Scientist: What kind of surface does the binder cover on this Vibrio ABC transporter?

Colleague: A mostly helical patch, with hydrophobic side chains bordered by charged and polar ones. The target sequence may be just one domain of the protein. All structures and binding effects here come from computation, not measurement.

Scientist: The target sequence is: MDKQVAMCVLRERKQKAFDEVCHTFRATENMTNIANQAGMSPTMLRNKLNPEQPHVLSPVELLLITKASGNHTLINSLLLDL

The starting design, a 72-residue minibinder, is: MNFEELIEKYGEELTVALIAVIVKGFFTNDYEEAEKALDKVAEEQIKASPDSKEKIEEAKEIAKEILRQLES

Predicted structure:
């Protein structure tokens, strides 16, 4: 069960957009505050938002960090018809 | 249609439920199971609010289209 490999297979086309938004989210949001609200350590959140790491967000984690931040860009990067 | 527009049109509860299924399908690469789960979410929402059946089915079909786009 290697979700990092599955994400790479899921898309060079789509993965690049999601990866860029993850990078921006890490750089602009308060990782400590959001991680606390999402039930994970700030280090783990940073790792899950880092495209170079093998960790992936679960669906619940993605939705929780979206709610905690008010920043919808992660979810919107997966919605192709904007 | 983005996340904000979906919430505005279909409400937060229905939108979040459908989006959670789509996200799971994307990360697990199990789109067949995700489509079944979309049907189940819609059935449960219709049971809770029968008067909203047409709107819930419309949202479900949009979610299926998003899921298929993610698969391609």
């Amino acid at each position: 069960m290697d979700k990092q490999v599955a994400m790479c297979v899921l898309r060079e086309r789509k993965q690049k957009a999601f990866d860029e938004v993850c990078h921006t989210f890490r750089a602009t949001e308060n990782m400590t505050n959001i991680a606390n609200q999402a039930g994970m350590s700030p280090t783990m959140l940073r790792n899950k938002l880092n495209p170079e790491q093998p960790h992936v967000l679960s669906p619940v984690e993605l939705l929780l960090i979206t709610k905690a931040s008010g920043n919808h860009t992660l979810i919107n990067s997966l919605l192709l018809d904007l | 249609m983005n996340f904000e527009e979906l919430i505005e049109k279909y409400g937060e509860e229905l939108t979040v439920a459908l989006i959670a299924v789509i996200v799971k399908g994307f990360f697990t690469n199990d789109y067949e199971e995700a489509e079944k789960a979309l049907d189940k979410v819609a059935e449960e929402q219709i049971k809770a609010s029968p008067d909203s059946k047409e709107k819930i089915e419309e949202a479900k079909e949009i979610a299926k289209e998003i899921l298929r786009q993610l698969e391609s």

What does N2S do in the binder's opening loop?

Colleague: Predicted binding is about the same. Asparagine only grazes the target's N76 and L79, and serine does likewise while also brushing L80. Neither small polar side chain engages much, and the starting design remains the incumbent.

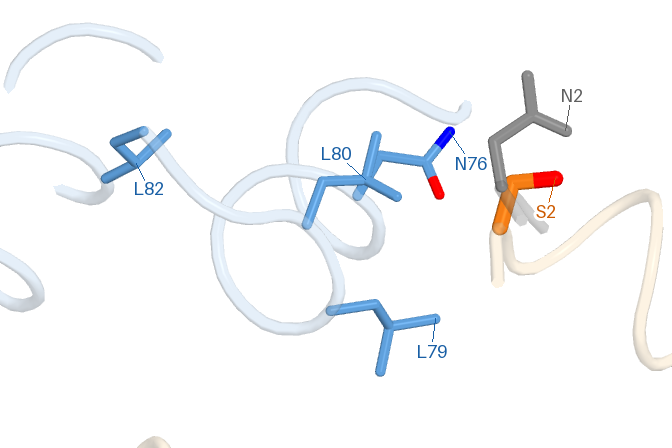
N2S near target N76, L79, L80 and L82, with the old side chain gray, the new one orange and target residues blue. Only one of the repeated predictions is pictured each time, with dashes for its possible hydrogen bonds; only those that persist from model to model count as bonds in the text.

Scientist: What about V16E, in the binder's second helix?

Colleague: That mutant is predicted to bind far more tightly and becomes the incumbent. Valine hardly reaches the target's L63. The longer glutamate lies against L63 and K67 and forms a salt bridge with K67, as the binder's E12 now does too. Glutamate probably suits this spot because its carbon stem can cover the leucine while its charged tip meets the lysine.

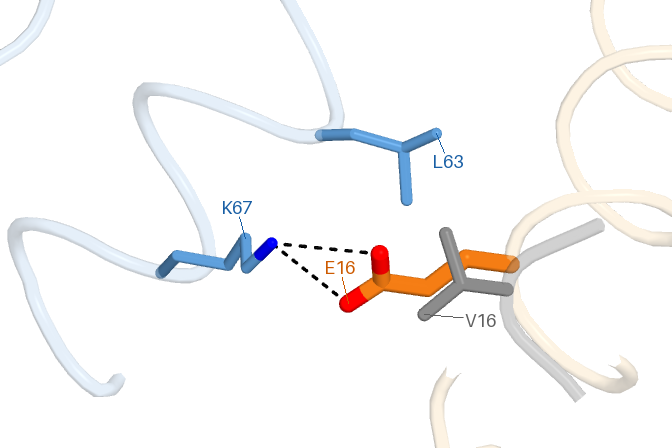
V16E with target L63 and K67.

Scientist: And V23L, further along that helix?

Colleague: It is predicted to bind more weakly, so valine stays. Both side chains rest against the target's P59 and L62, but the binder's F26 loses contact with target Q15. Leucine's different shape may disturb the neighboring packing without gaining a new partner.

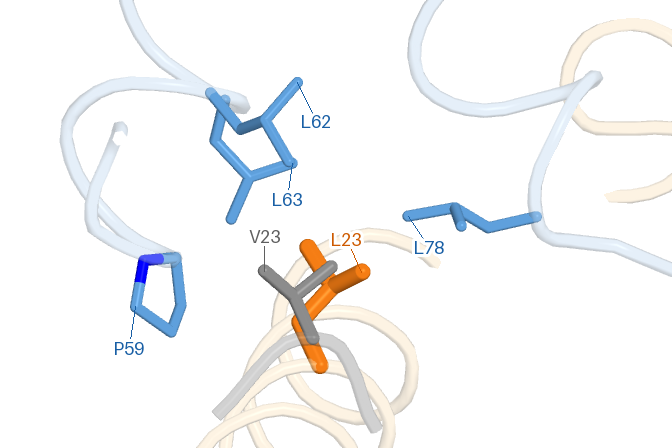
V23L with target P59, L62, L63 and L78.

Scientist: How does A20L fare in the same helix?

Colleague: The prediction is tighter binding, and it joins V16E in the incumbent. Alanine only skims the target's P59 and L63, whereas leucine settles against both and against V60. The binder's F26 also gains contact with target F18. The larger side chain seems to cover hydrophobic surface that alanine leaves open.

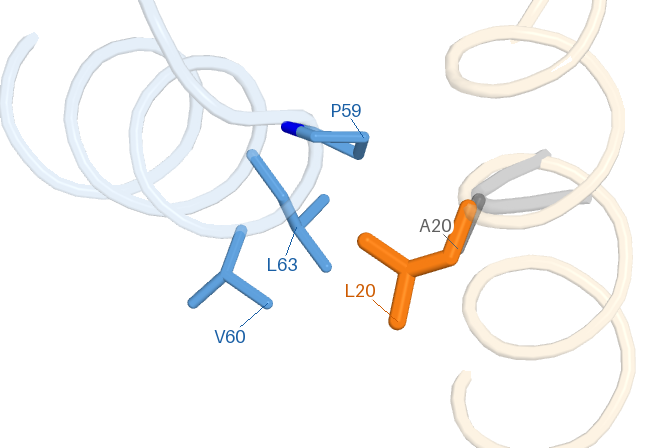
A20L with target P59, V60 and L63.

Scientist: What happens with L70F, in the fourth helix?

Colleague: Predicted binding hardly moves, and leucine is kept. The ring touches the same target residues, K14 and L78. The binder's Q69 picks up hydrogen bonds to target K14 and D81, but these bring no evident net benefit.

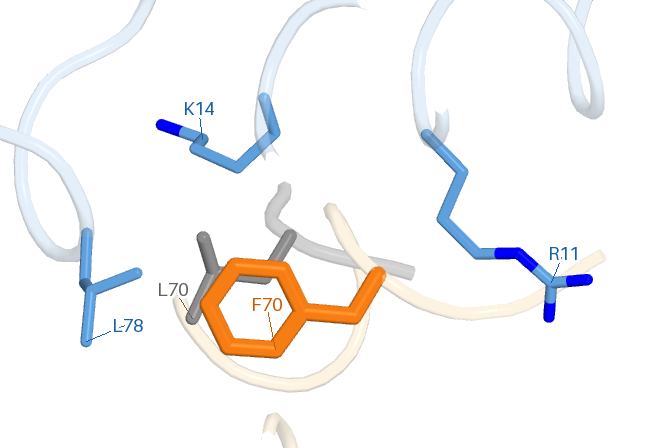
L70F with target R11, K14 and L78.

Scientist: Back in the second helix, what does F26D do?

Colleague: This mutant is predicted to bind more weakly and is set aside. Phenylalanine lies against the target's K14, Q15, F18 and L78. Aspartate trades that for salt bridges with R11 and K14, while the binder's I66 gains contact with target L82. The charge pairs apparently fail to repay the lost packing, perhaps because aspartate is costly to strip of water beside hydrophobic residues.

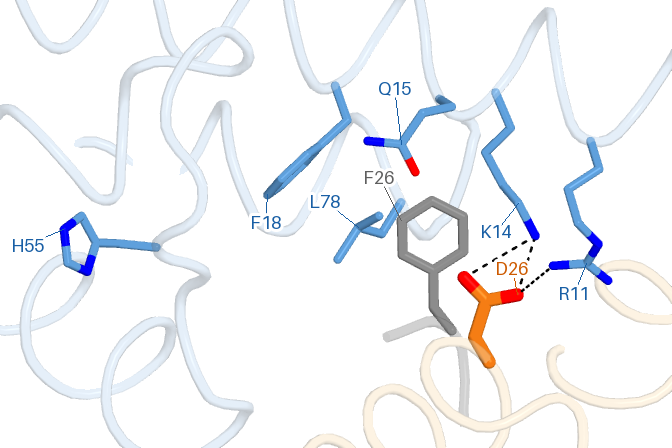
F26D with target R11, K14, Q15, F18, H55 and L78.

Scientist: And F26L together with F27H?

Colleague: The pair is predicted to bind far more weakly, so both phenylalanines stay. Of the old partners at binder position 26, leucine keeps only L78. F27 spreads across the target's F18, H55, L57, S58 and P59, while histidine instead touches V56 and hydrogen-bonds to the backbone of L57. The binder's K24 also loses target P59. Shrinking this broad aromatic contact is a plausible cause, though the blame cannot be divided between the mutations.

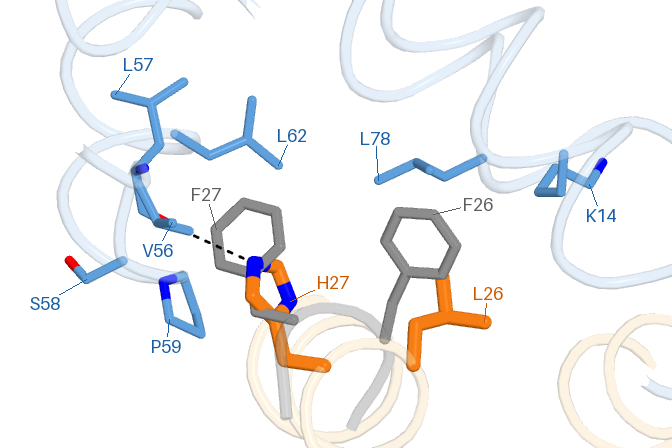
F26L and F27H with target K14, V56, L57, S58, P59, L62 and L78.

Scientist: What about F26V alone?

Colleague: Binding is predicted to be roughly unchanged, and the incumbent stands. Valine gives up the ring's packing and only brushes the target's K14 and L78. The binder's V23 and F27 now reach L78, which may compensate, although F27 loses target L57 and the binder's I66 loses target L79.

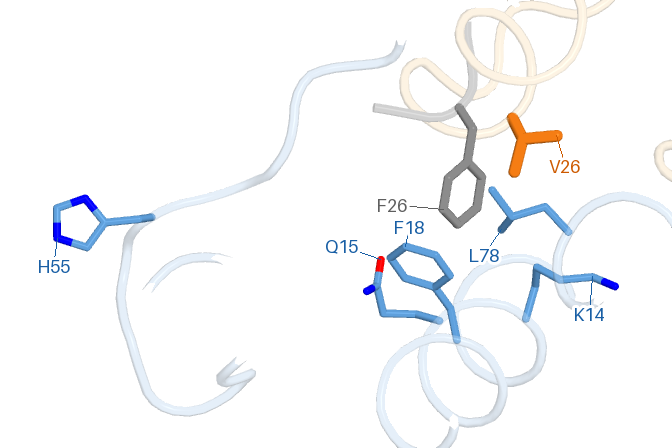
F26V with target K14, Q15, F18, H55 and L78.

Scientist: How does E71Q do, near the binder's C-terminus?

Colleague: It makes no real difference to predicted binding and is not kept. Glutamate has no stable partner on the target, while neutral glutamine leans against M7. That added contact seems too peripheral to matter.

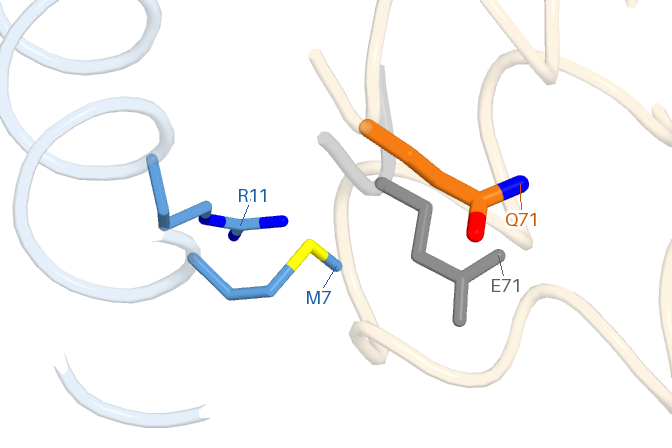
E71Q with target M7 and R11.

Scientist: What about E4Q in the first helix, combined with Q69R in the fourth?

Colleague: This mutant is predicted to bind more tightly, and both mutations enter the incumbent. At binder position 4, glutamine stays against the target's H72 but loses glutamate's hydrogen bond to it. At position 69, glutamine only grazes target K14 and D81, whereas arginine makes a hydrogen bond to K14 that involves backbone. That bond might help, as might the shift in the binder's charge, but neither mutation is tested alone.

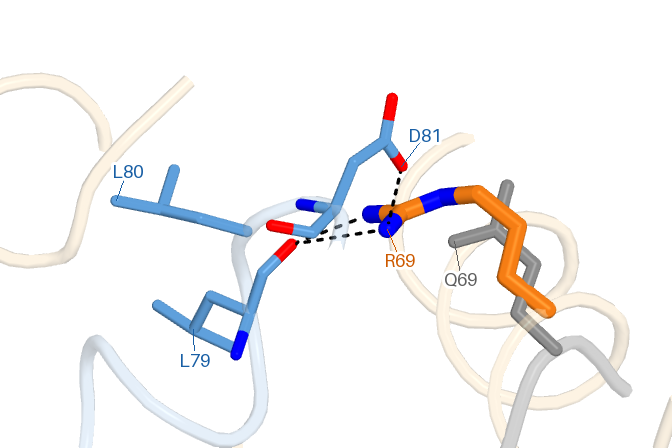
Q69R with target L79, L80 and D81.

Scientist: And F3N, in the first helix?

Colleague: Weaker binding is predicted, so phenylalanine stays. Its ring sits against the target's T66, H72 and I75. Asparagine keeps the I75 contact and the backbone hydrogen bond to N76, and it hydrogen-bonds to H72, but it loses T66. Elsewhere, the binder's E16 no longer packs against target K67, and its S72 loses a backbone hydrogen bond to target K14. A small polar group seems a poor substitute for the ring's broad face.

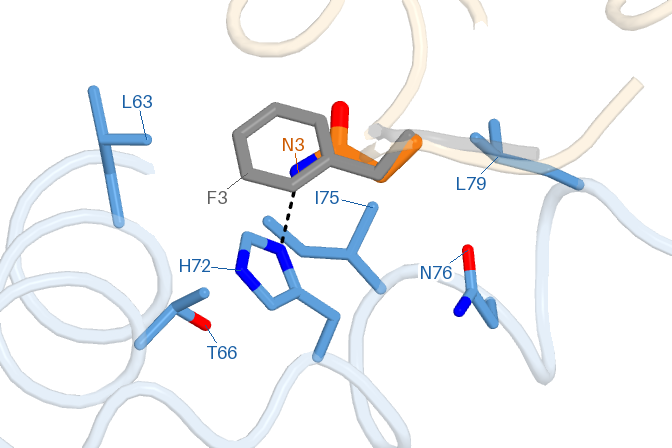
F3N with target L63, T66, H72, I75, N76 and L79.

Scientist: What does F26V do on the present incumbent?

Colleague: This time it is predicted to bind more weakly, and F26 is retained. Here phenylalanine contacts the target's R11 as well as K14, Q15, F18 and L78, with a backbone hydrogen bond to R11. Valine merely brushes L78. The binder's V23 and F27 again reach L78, but F27 loses target F18 and the binder's R69 loses its bond to target K14. There seems to be more to lose now, so a mutation that is neutral in one background can be costly in another.

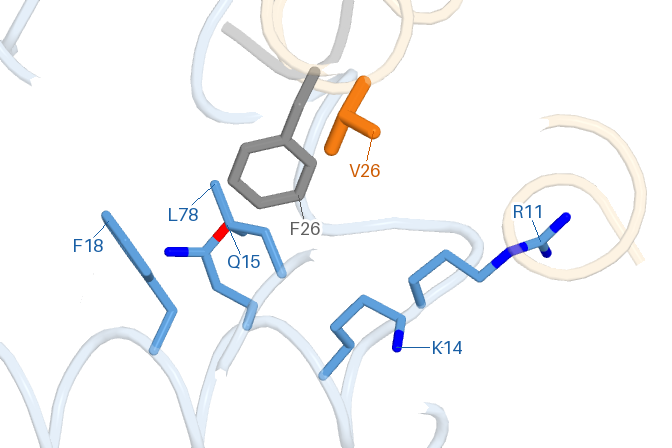
F26V with target R11, K14, Q15, F18 and L78.

Scientist: How about E12F with L20E, both in the second helix?

Colleague: Together they are predicted to bind more weakly, and neither is kept. Phenylalanine at binder position 12 gives up the salt bridge to target K67 and finds no lasting partner. Glutamate at position 20 keeps target V60 but loses P59 and L63, although the binder's I19 now reaches L63. Either could be responsible, since one removes a charge pair and the other puts a charge on a hydrophobic patch.

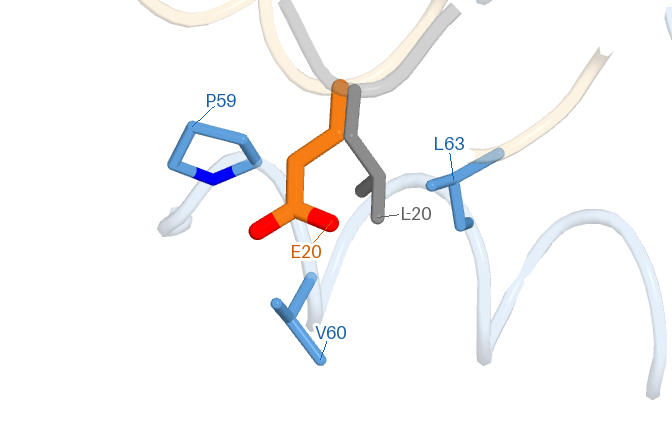
L20E with target P59, V60 and L63.

Scientist: What does V23I do?

Colleague: Predicted binding stays about level, and valine remains. Isoleucine holds the same contacts with the target's P59 and L62, though the binder's F26 and S72 lose their backbone hydrogen bonds to target R11 and K14, respectively. Like valine, isoleucine branches close to the backbone, which may explain why it is tolerated where leucine is not.

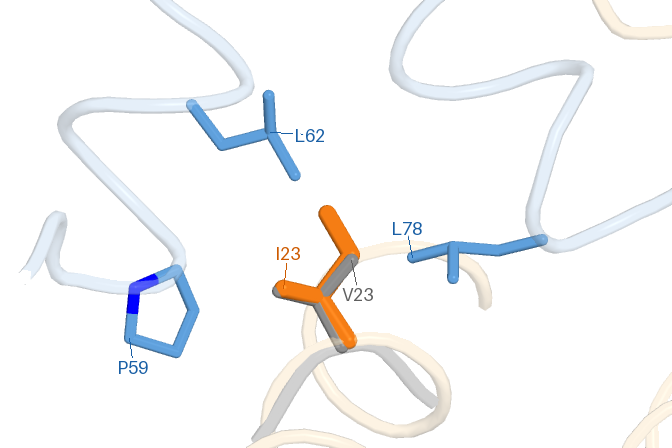
V23I with target P59, L62 and L78.

Scientist: And I19Q, one turn earlier?

Colleague: It is predicted to bind far more weakly and is dropped. Isoleucine nestles against the target's I75 and L79. With glutamine, no reliable arrangement of the complex emerges, so its contacts cannot be described. A polar amide probably fits badly against those hydrophobic residues, though it could also unsettle the binder's own fold.

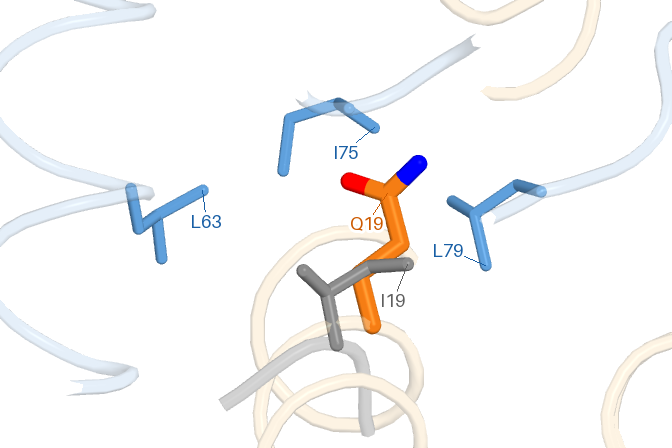
I19Q with target L63, I75 and L79.

Scientist: What about Q4N, in the first helix?

Colleague: Predicted binding is essentially the same, so glutamine stays. The shorter asparagine only grazes the target's H72, where glutamine rests against it, and the binder's F26 loses target Q15. Close packing at position 4 appears to matter little.

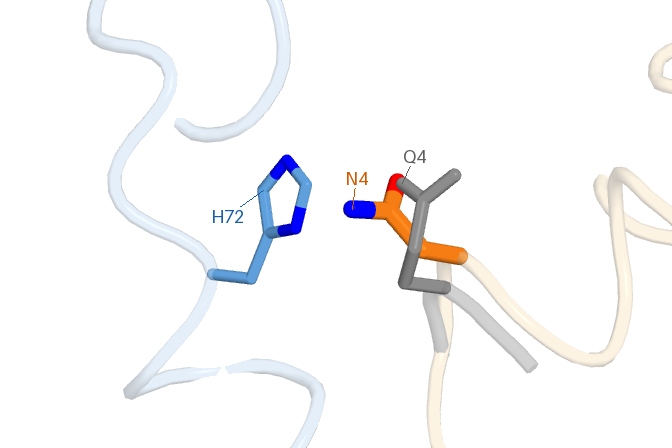
Q4N with target H72.

Scientist: Which design comes out best overall?

Colleague: The one carrying E4Q, V16E, A20L and Q69R. It is predicted to bind far more tightly than the starting design, with a confidently modelled interface.

Its sequence is: MNFQELIEKYGEELTEALILVIVKGFFTNDYEEAEKALDKVAEEQIKASPDSKEKIEEAKEIAKEILRRLES

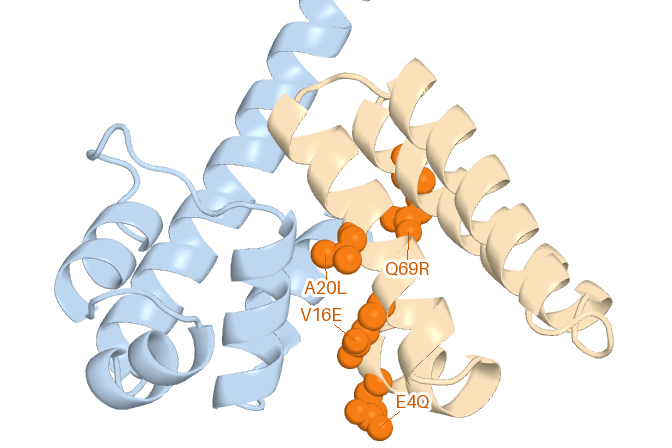
The whole final complex, with the target pale blue, the binder pale orange and the side chains that differ from the start as orange spheres.

Scientist: So what does this target want from a binder?

Colleague: The predictions favor a hydrophobic face built mainly on the binder's second helix. That means I19 against target I75 and L79, a larger side chain such as leucine at 20 over target P59, V60 and L63, and valine or isoleucine at 23 against target P59 and L62. They favor phenylalanine at binder position 3, by target T66, H72 and I75, and at 26, by target F18 and L78. The binder's F27 also looks worth keeping, though it is never changed alone.

At the edge, the predictions favor glutamate at binder position 16, pairing with target K67 alongside the binder's E12. Q4 and R69 are supported only as a pair, while binder positions 2, 70 and 71 tolerate the substitutions tried. Avoid leucine at 23, and avoid trading the hydrophobic side chains at 3, 19 and 26 for polar or charged ones, even when that offers a new hydrogen bond or salt bridge.